# Designing a minibinder for a bacterial cupin

The target is a bacterial protein of the quercetin dioxygenase-like cupin family. Its binding site spans several β-strands and the neighboring loops.

Target sequence: MRPNQYGMLQSTLVAMTLLAVPAVGQAQTIVKYNAIVAKPGPAATFTGRVTVRRLTSATPPGQAGTALVTFAPGARSNWHTHPAGQTLHVMRGCGWTQEWGGPVALICRGDTVYVKPGVRHWHGSTTTTGMSHLAISETLDGKNVNWLEPVTDTQFKGPRR

Starting minibinder, 91 residues: SSPYDLMLSDEELERAERILRRRLMRALRRSGIRVSARSVDDFPFRDFYRLLGDPERASRLFQRALEDAKDEYLRRYGGGRARDAFAIFEI

Modelled complex:
Amino acid sequence: MRPNQYGMLQSTLVAMTLLAVPAVGQAQTIVKYNAIVAKPGPAATFTGRVTVRRLTSATPPGQAGTALVTFAPGARSNWHTHPAGQTLHVMRGCGWTQEWGGPVALICRGDTVYVKPGVRHWHGSTTTTGMSHLAISETLDGKNVNWLEPVTDTQFKGPRR
Amino acid sequence: SSPYDLMLSDEELERAERILRRRLMRALRRSGIRVSARSVDDFPFRDFYRLLGDPERASRLFQRALEDAKDEYLRRYGGGRARDAFAIFEI
């Protein structure tokens, strides 16, 4: 009798019983930077070259959404309000921000801006420098933001000297 | 839910912007303003605010157009992910 030569095939079949375990049991969700696709900021709500990376969304019971927004020199948001306010944290470069009726302020890497609910404001780069900031905004009654008009080139000026 | 649910493809963003442009052009026409753009793709968003001239009125019409564009997008393209197509406007 010849020895059974199919033992190698039987071992191969046994080795195919392992399946990928789903991510069940992870305590947290990690969003890798390289998995985030940057999208152009809409021309309806931004002037100049802007990119947006959505980081997290409001996921009830939490209401906060977060994004990383990058402005090329000369770029800025329209005037707008947030019904639950907005926090900006500057990650890179320098930019400008202004509340309606107030002065333009310089903000640079490490600075944090808080804008109260309903206050009209804008933010962006300077004429000569780019800027990136984290944006934290909350959804209140299904609303996150109310957009107003573009910031004109006349309005887009640095702090008075 | 996954944060990746908020990521728009380039195609999804283009669809959303085209719907919004069409609705803004319609709002201008209903306001008695002639819109000279030959197609939706030729309409500059900044013209909406410029042609209306009243920022608060323009904002109310813009927000209405945005809400209607979200509803139209959902009707056309359906699904749970479709409701996030306009998330880029909510930052």

All structures and binding effects here are computed, not measured, and may be mistaken. Each round applies one or more swaps to the template, the best design so far. Swaps always refer to binder residues.

## Round 1: S9D

S9, in the binder's N-terminal loop, only grazes target K39. Computed binding is essentially unchanged with aspartate, and the template stays.

Despite its complementary charge, D9 finds no steady partner. Binder D10 loses its salt bridge to target K39, while binder E17 gains a hydrogen bond to the backbone of target A43. Gains and losses may simply cancel.

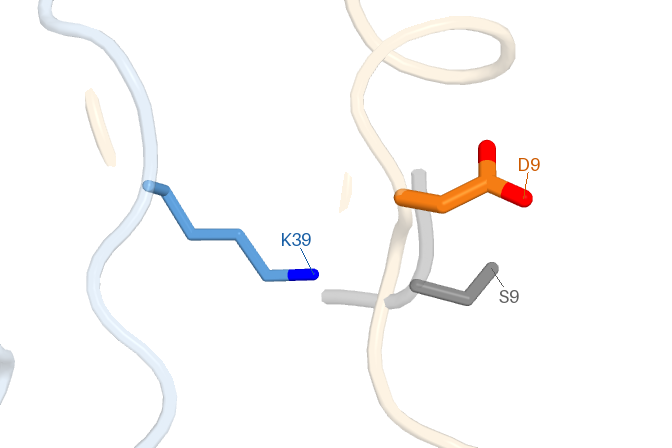
S9D beside target K39, with the old side chain in gray, the new one in orange and the target in blue. These views use one predicted model apiece and draw its polar contacts as dashes; the text counts only contacts that most of the models share.

## Round 2: F45Y

F45, in binder helix 2, rests on target A43 and A44. Tyrosine is predicted to be tolerated, without advantage, and is not kept.

Y45 covers the same alanines, which suggests that the ring does the packing and the hydroxyl adds little.

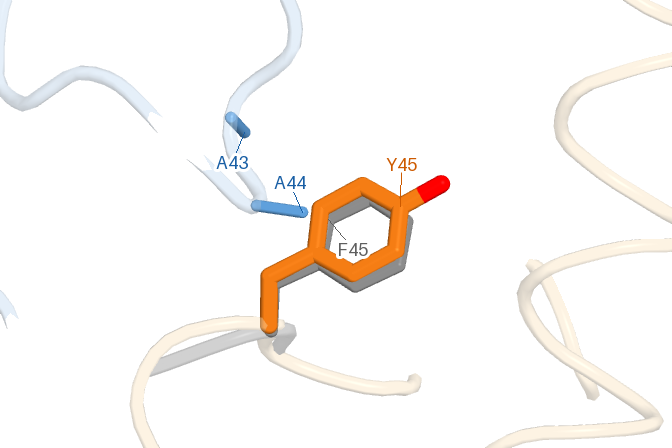
F45Y with target A43 and A44.

## Round 3: L8Q, D10T, F62A and E90L

Binder L8 makes a backbone hydrogen bond to target K39, and D10 forms a salt bridge with that lysine. F62, in helix 3, lies against target A44, T45 and W147. E90, in the C-terminal loop, makes a backbone hydrogen bond to target R54 and touches target N144. Predicted affinity falls, and the swaps are discarded.

The binder can no longer be placed reliably. Losing an aromatic ring and a salt bridge could explain this, but no single swap can be blamed.

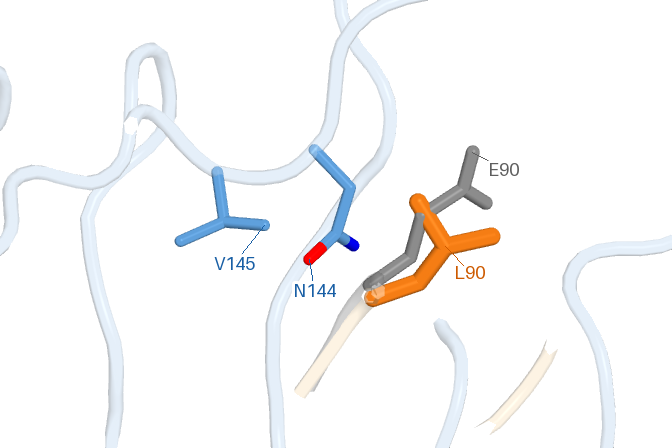
E90L with target N144 and V145.

## Round 4: P55E

P55, in binder helix 3, sits against target E149. Computed binding goes down sharply with glutamate, so the template keeps proline.

No dependable bound structure emerges. A plausible cause is repulsion between the new carboxylate and that of target E149.

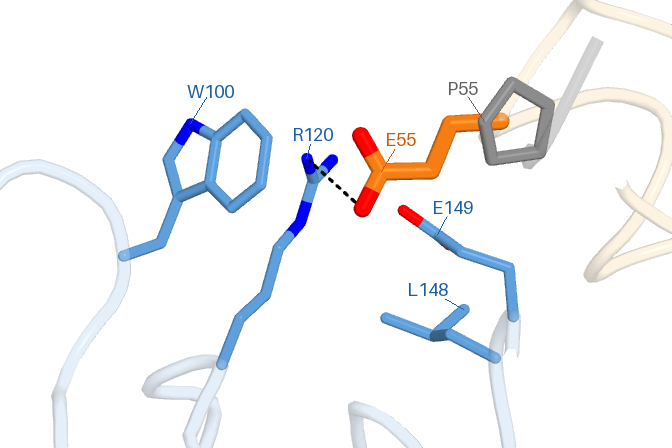
P55E with target W100, R120, L148 and E149.

## Round 5: Y4L, E17M, F45V and F89S

Binder Y4 touches target V31, E17 in helix 1 brushes target P42 and A43, and F45 covers target A43 and A44. Loop residue F89 lies on target P42 and makes a backbone hydrogen bond to target W147. The combination is strongly disfavored by the calculation and is dropped.

The binding geometry becomes uncertain. Removing three aromatic rings probably strips away too much packing surface, although their separate contributions are unknown.

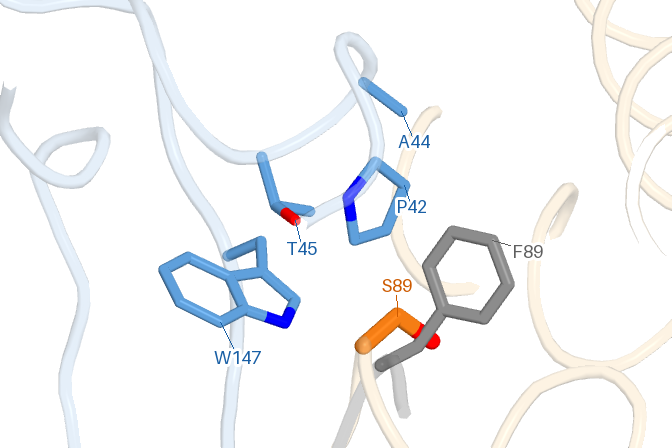
F89S with target P42, A44, T45 and W147.

## Round 6: E56D

E56, in binder helix 3, forms a salt bridge with target R120. Predicted affinity holds steady, and the template is unchanged.

D56 makes the same bridge. The arginine can apparently reach a carboxylate on either length of side chain.

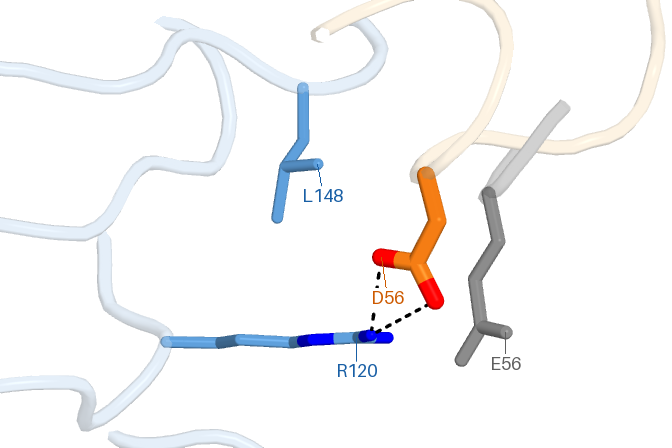
E56D with target R120 and L148.

## Round 7: L13V, L20V, F45I and E67F

In binder helix 1, L13 skims target K39 and P40, while L20 has no stable target contact. F45 covers target A43 and A44, and E67 in helix 3 pairs with target K143. Together the swaps leave computed binding about level, and none is retained.

V13 packs against target K39, and I45 still covers the alanines, so position 45 seems not to require a ring. Neither V20 nor F67 engages the target steadily. The lost salt bridge may be dispensable, or offset by a new hydrogen bond from binder Y49 to the backbone of target W147.

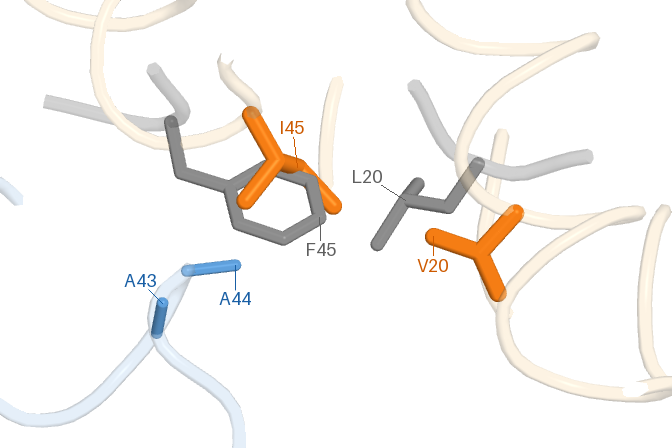
F45I and L20V, with target A43 and A44.

## Round 8: A87W

A87, in the binder's C-terminal loop, touches target R54. Predicted affinity rises with tryptophan, and this design becomes the template.

W87 reaches across target K39, V52 and R54, and binder D84 gains a salt bridge to that arginine. The broad indole probably suits a surface made of a valine and the hydrocarbon stems of two basic residues. This appears to outweigh some contacts lost by binder Y49, S59 and F62.

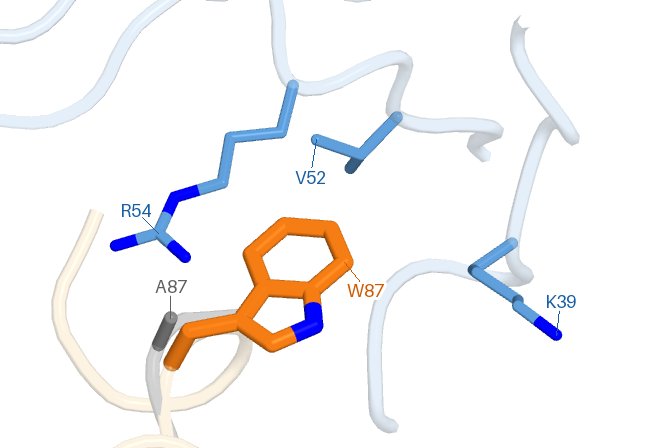
A87W with target K39, V52 and R54.

## Round 9: I88W

The adjacent binder residue, I88, now lies against target K39 and P42. The tryptophan variant is a poorer predicted binder and is set aside.

The binder shifts, with W88 making a backbone hydrogen bond to target W147. Binder M7 gains packing, but D10 and L13 lose their contacts with target K39, and P55 leaves target E149. A second bulky ring may not fit without displacing other parts of the interface.

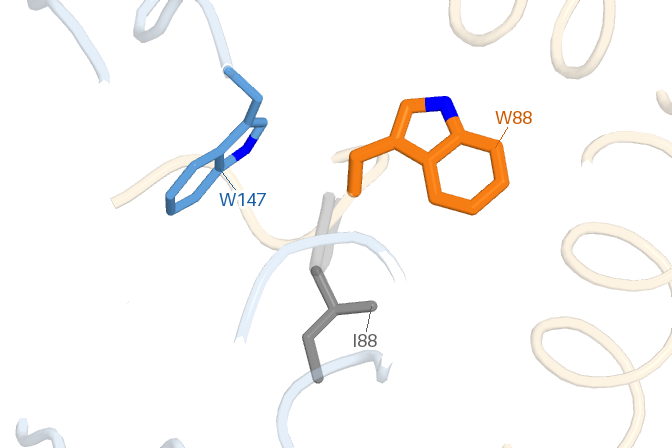
I88W with target W147, the old binder superimposed on the new pose.

## Round 10: I88P

The same isoleucine, resting on target K39 and P42, now becomes proline. The calculation shows no clear preference, so the template stands.

The binder again moves, leaving P88 in only glancing contact with target P42 and R54. Binder Y49 and S59 gain hydrogen bonds to target L148 and E149, respectively, while E56 loses its bridge to target R120. These exchanges seem to balance.

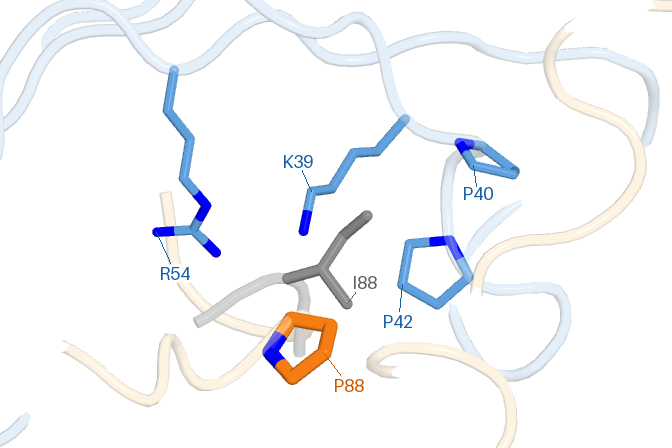
I88P with target K39, P40, P42 and R54.

## Round 11: P3Y, S31R, P55N and I88P

In the template, loop residue P3 touches target T59, and S31 in helix 1 has no steady partner. P55 meets target E149, and I88 meets target K39 and P42. The set is predicted to be advantageous, and all four swaps enter the template.

The binder repositions, bringing L8 onto target K39, and D10 and L13 onto target P40. Neutral N55 keeps the contact with target E149, P88 touches only lightly, and neither Y3 nor R31 has a lasting target contact. These contacts do not readily explain the gain. I88P alone was neutral, so the credit stays with the combination.

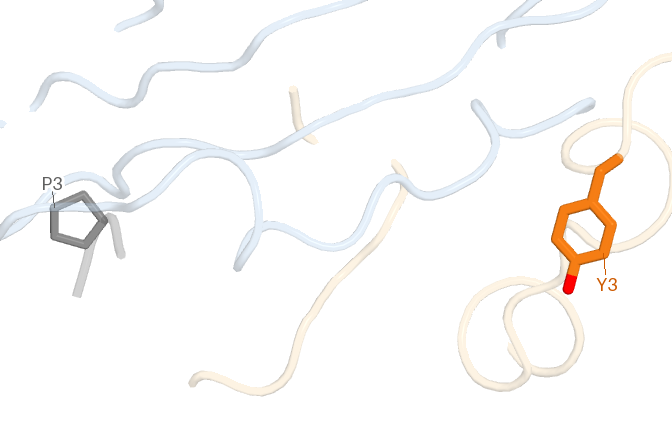
P3Y, with the old binder overlaid on the new pose and no target residue near enough to draw.

## Round 12: L66I

L66, in binder helix 3, leans on target W147. Isoleucine makes little difference to predicted affinity and is not adopted.

I66 meets the same ring, suggesting that either branched hydrocarbon can serve here.

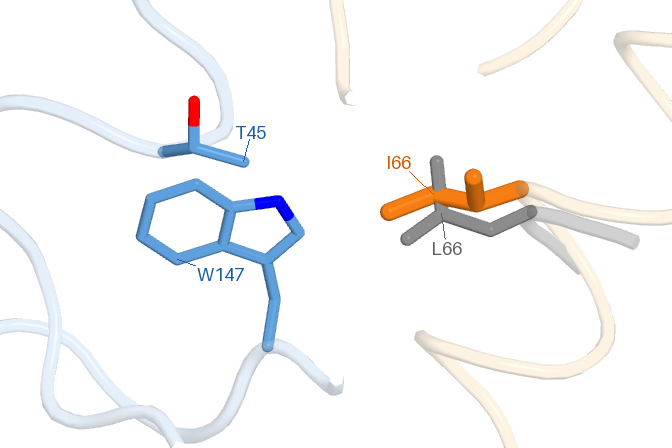
L66I with target T45 and W147.

## Round 13: D5A

D5, in the binder's N-terminal loop, has no persistent target contact. Alanine is predicted to be tolerated but no better, so aspartate remains.

A5 is equally unengaged. A few contacts change elsewhere, but this side chain seems to matter little.

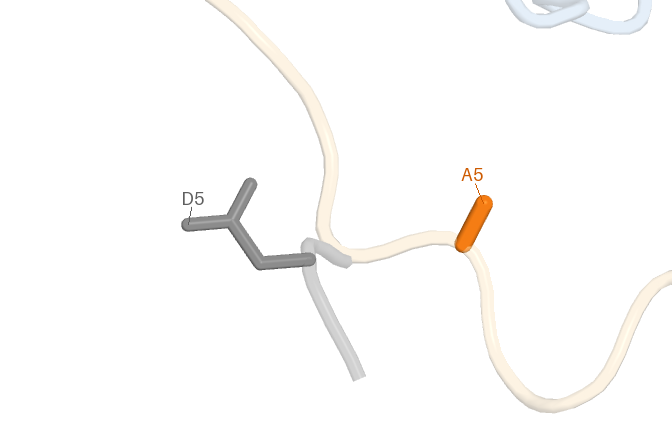
D5A, with the old binder laid over the new pose and no target residue close enough to show.

## Round 14: E17D

Binder E17 now packs against target P42 and hydrogen bonds to the backbone of target A43 and A44. Computed binding goes up with the shorter aspartate, and the swap is carried forward.

D17 has no steady target contact, and binder L8, D10 and L13 give up packing around target K39 and P40. Instead, binder Y3 settles onto target I36 and V37 and hydrogen bonds to the latter's backbone. The benefit is probably indirect: releasing helix 1 may let the N-terminal loop find a better seat.

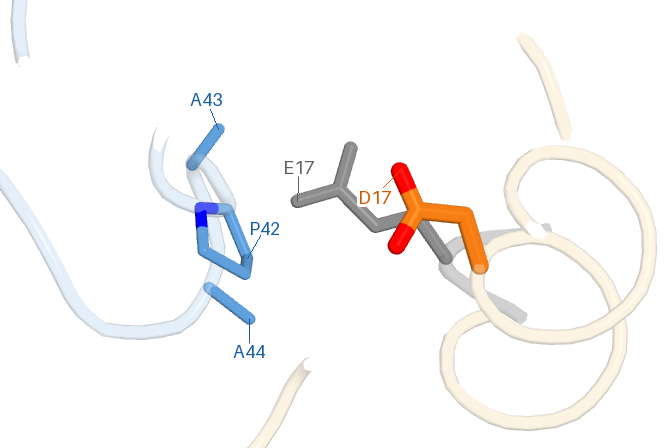
E17D with target P42, A43 and A44.

## Round 15: L6D

L6 lies in that N-terminal loop, without a stable target contact of its own. Aspartate is predicted to be severely damaging, and the template keeps leucine.

D6 merely brushes target A38 and R53. The binder shifts, and Y3 loses its packing on target V31 and I36 and its hydrogen bond to target V37. Leucine may help shape the loop that presents Y3, a role a charged residue could fill poorly.

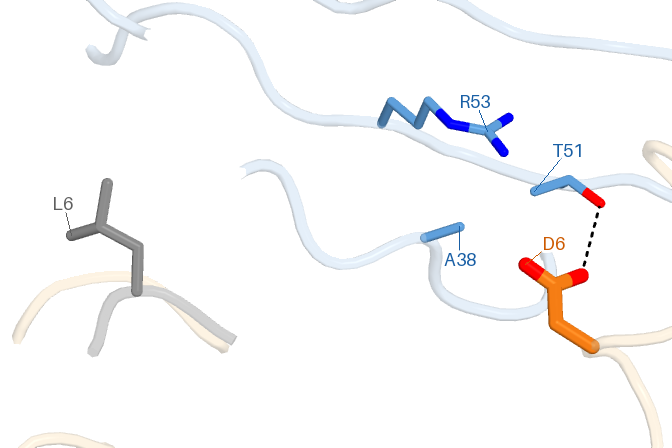
L6D with target A38, T51 and R53, the old binder superimposed on the new pose.

## Round 16: Y4P, E56R, E90I and I91Y

Binder Y4 rests on target V37, and E56 pairs with target R120. At the C-terminus, E90 and I91 make backbone hydrogen bonds to target R54 and N144, respectively. Predicted affinity falls steeply, and the set is rejected.

Y91 packs against target P42, F46 and W147, but I90 makes only slight contacts, and P4 and R56 have no steady partners. Binder Y3 and M7 also leave target V37. Charge reversal beside target R120 and a distorted N-terminal loop are both plausible causes that this round cannot separate.

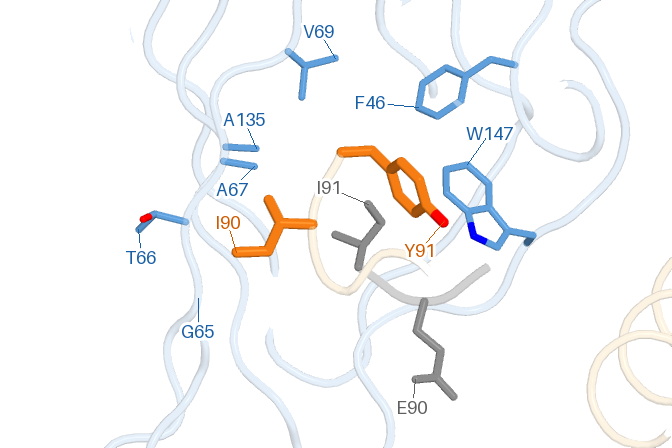
I91Y and E90I with target F46, G65, T66, A67, V69, A135 and W147, the old binder overlaid on the new pose.

## Round 17: Y4S, M7N, N55H and S59L

Binder Y4 and M7 both touch target V37, and M7 also reaches target R54. In helix 3, N55 meets target E149, while S59 hydrogen bonds to that glutamate's side chain and backbone and touches target L148. The variant is a much poorer predicted binder, so the template stays.

H55 hydrogen bonds to target E149, and N7 to the backbone of target R54. L59 still touches target L148 but lacks serine's hydroxyl. S4 only skims target A35 and I36, and binder Y3 loses its hold on target I36 and V37. Weaker N-terminal packing may be responsible, though the lost serine bonds could contribute.

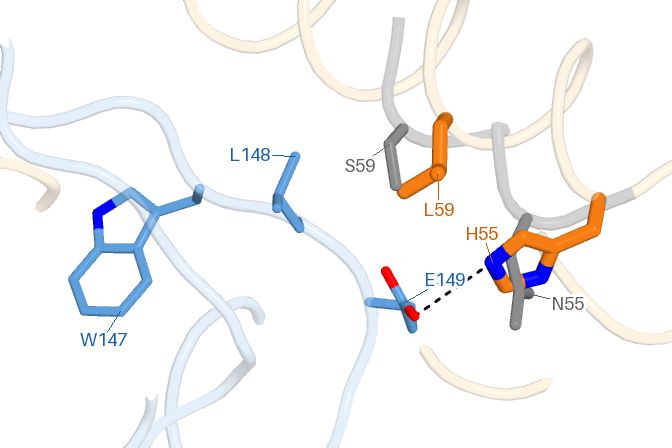
S59L and N55H with target W147, L148 and E149.

## The resulting design

The best design is the template from round 14, carrying P3Y, E17D, S31R, P55N, A87W and I88P. It is a far better predicted binder than the start, and its interface is modelled with confidence.

Final sequence: SSYYDLMLSDEELERADRILRRRLMRALRRRGIRVSARSVDDFPFRDFYRLLGDNERASRLFQRALEDAKDEYLRRYGGGRARDAFWPFEI

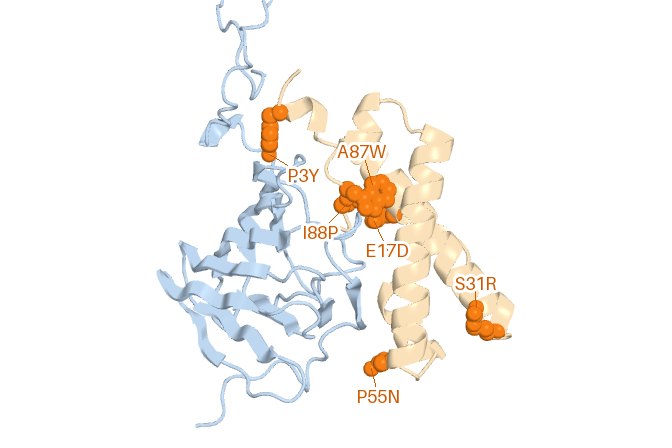
The final complex, with the target in pale blue, the binder in pale orange and side chains that differ from the start as orange spheres.

## What this target wants from a binder

The predictions favor large aromatic or hydrophobic side chains, here binder Y3, Y4 and M7, over the patch formed by target V31, I36 and V37. Once Y3 settles there, every variant that disturbs it loses much computed binding.

At the binder's other end, F86 packs against target R54, while W87, P88 and E90 make backbone hydrogen bonds to it. F89 covers target P42 and A44. Tryptophan is favored over alanine at 87, although its initial side-chain packing does not persist in the final model. Position 88 accepts the more compact isoleucine or proline.

In the helices, position 45 accepts aromatic side chains, and apparently isoleucine, over target A43 and A44. Binder F62 also meets target A44, Y49 covers target L148 to P150, and leucine or isoleucine at 66 meets target W147. Neutral polar N55 and S59 face target E149, and either acidic residue at 56 pairs with target R120.

The predictions argue against glutamate at binder position 55, aspartate at 6, tryptophan at 88, and removing several interface aromatics at once. They also favor judging a residue by its effect on the whole interface: E17 makes good contacts yet is better shortened, while L6 makes no steady ones yet is worth keeping.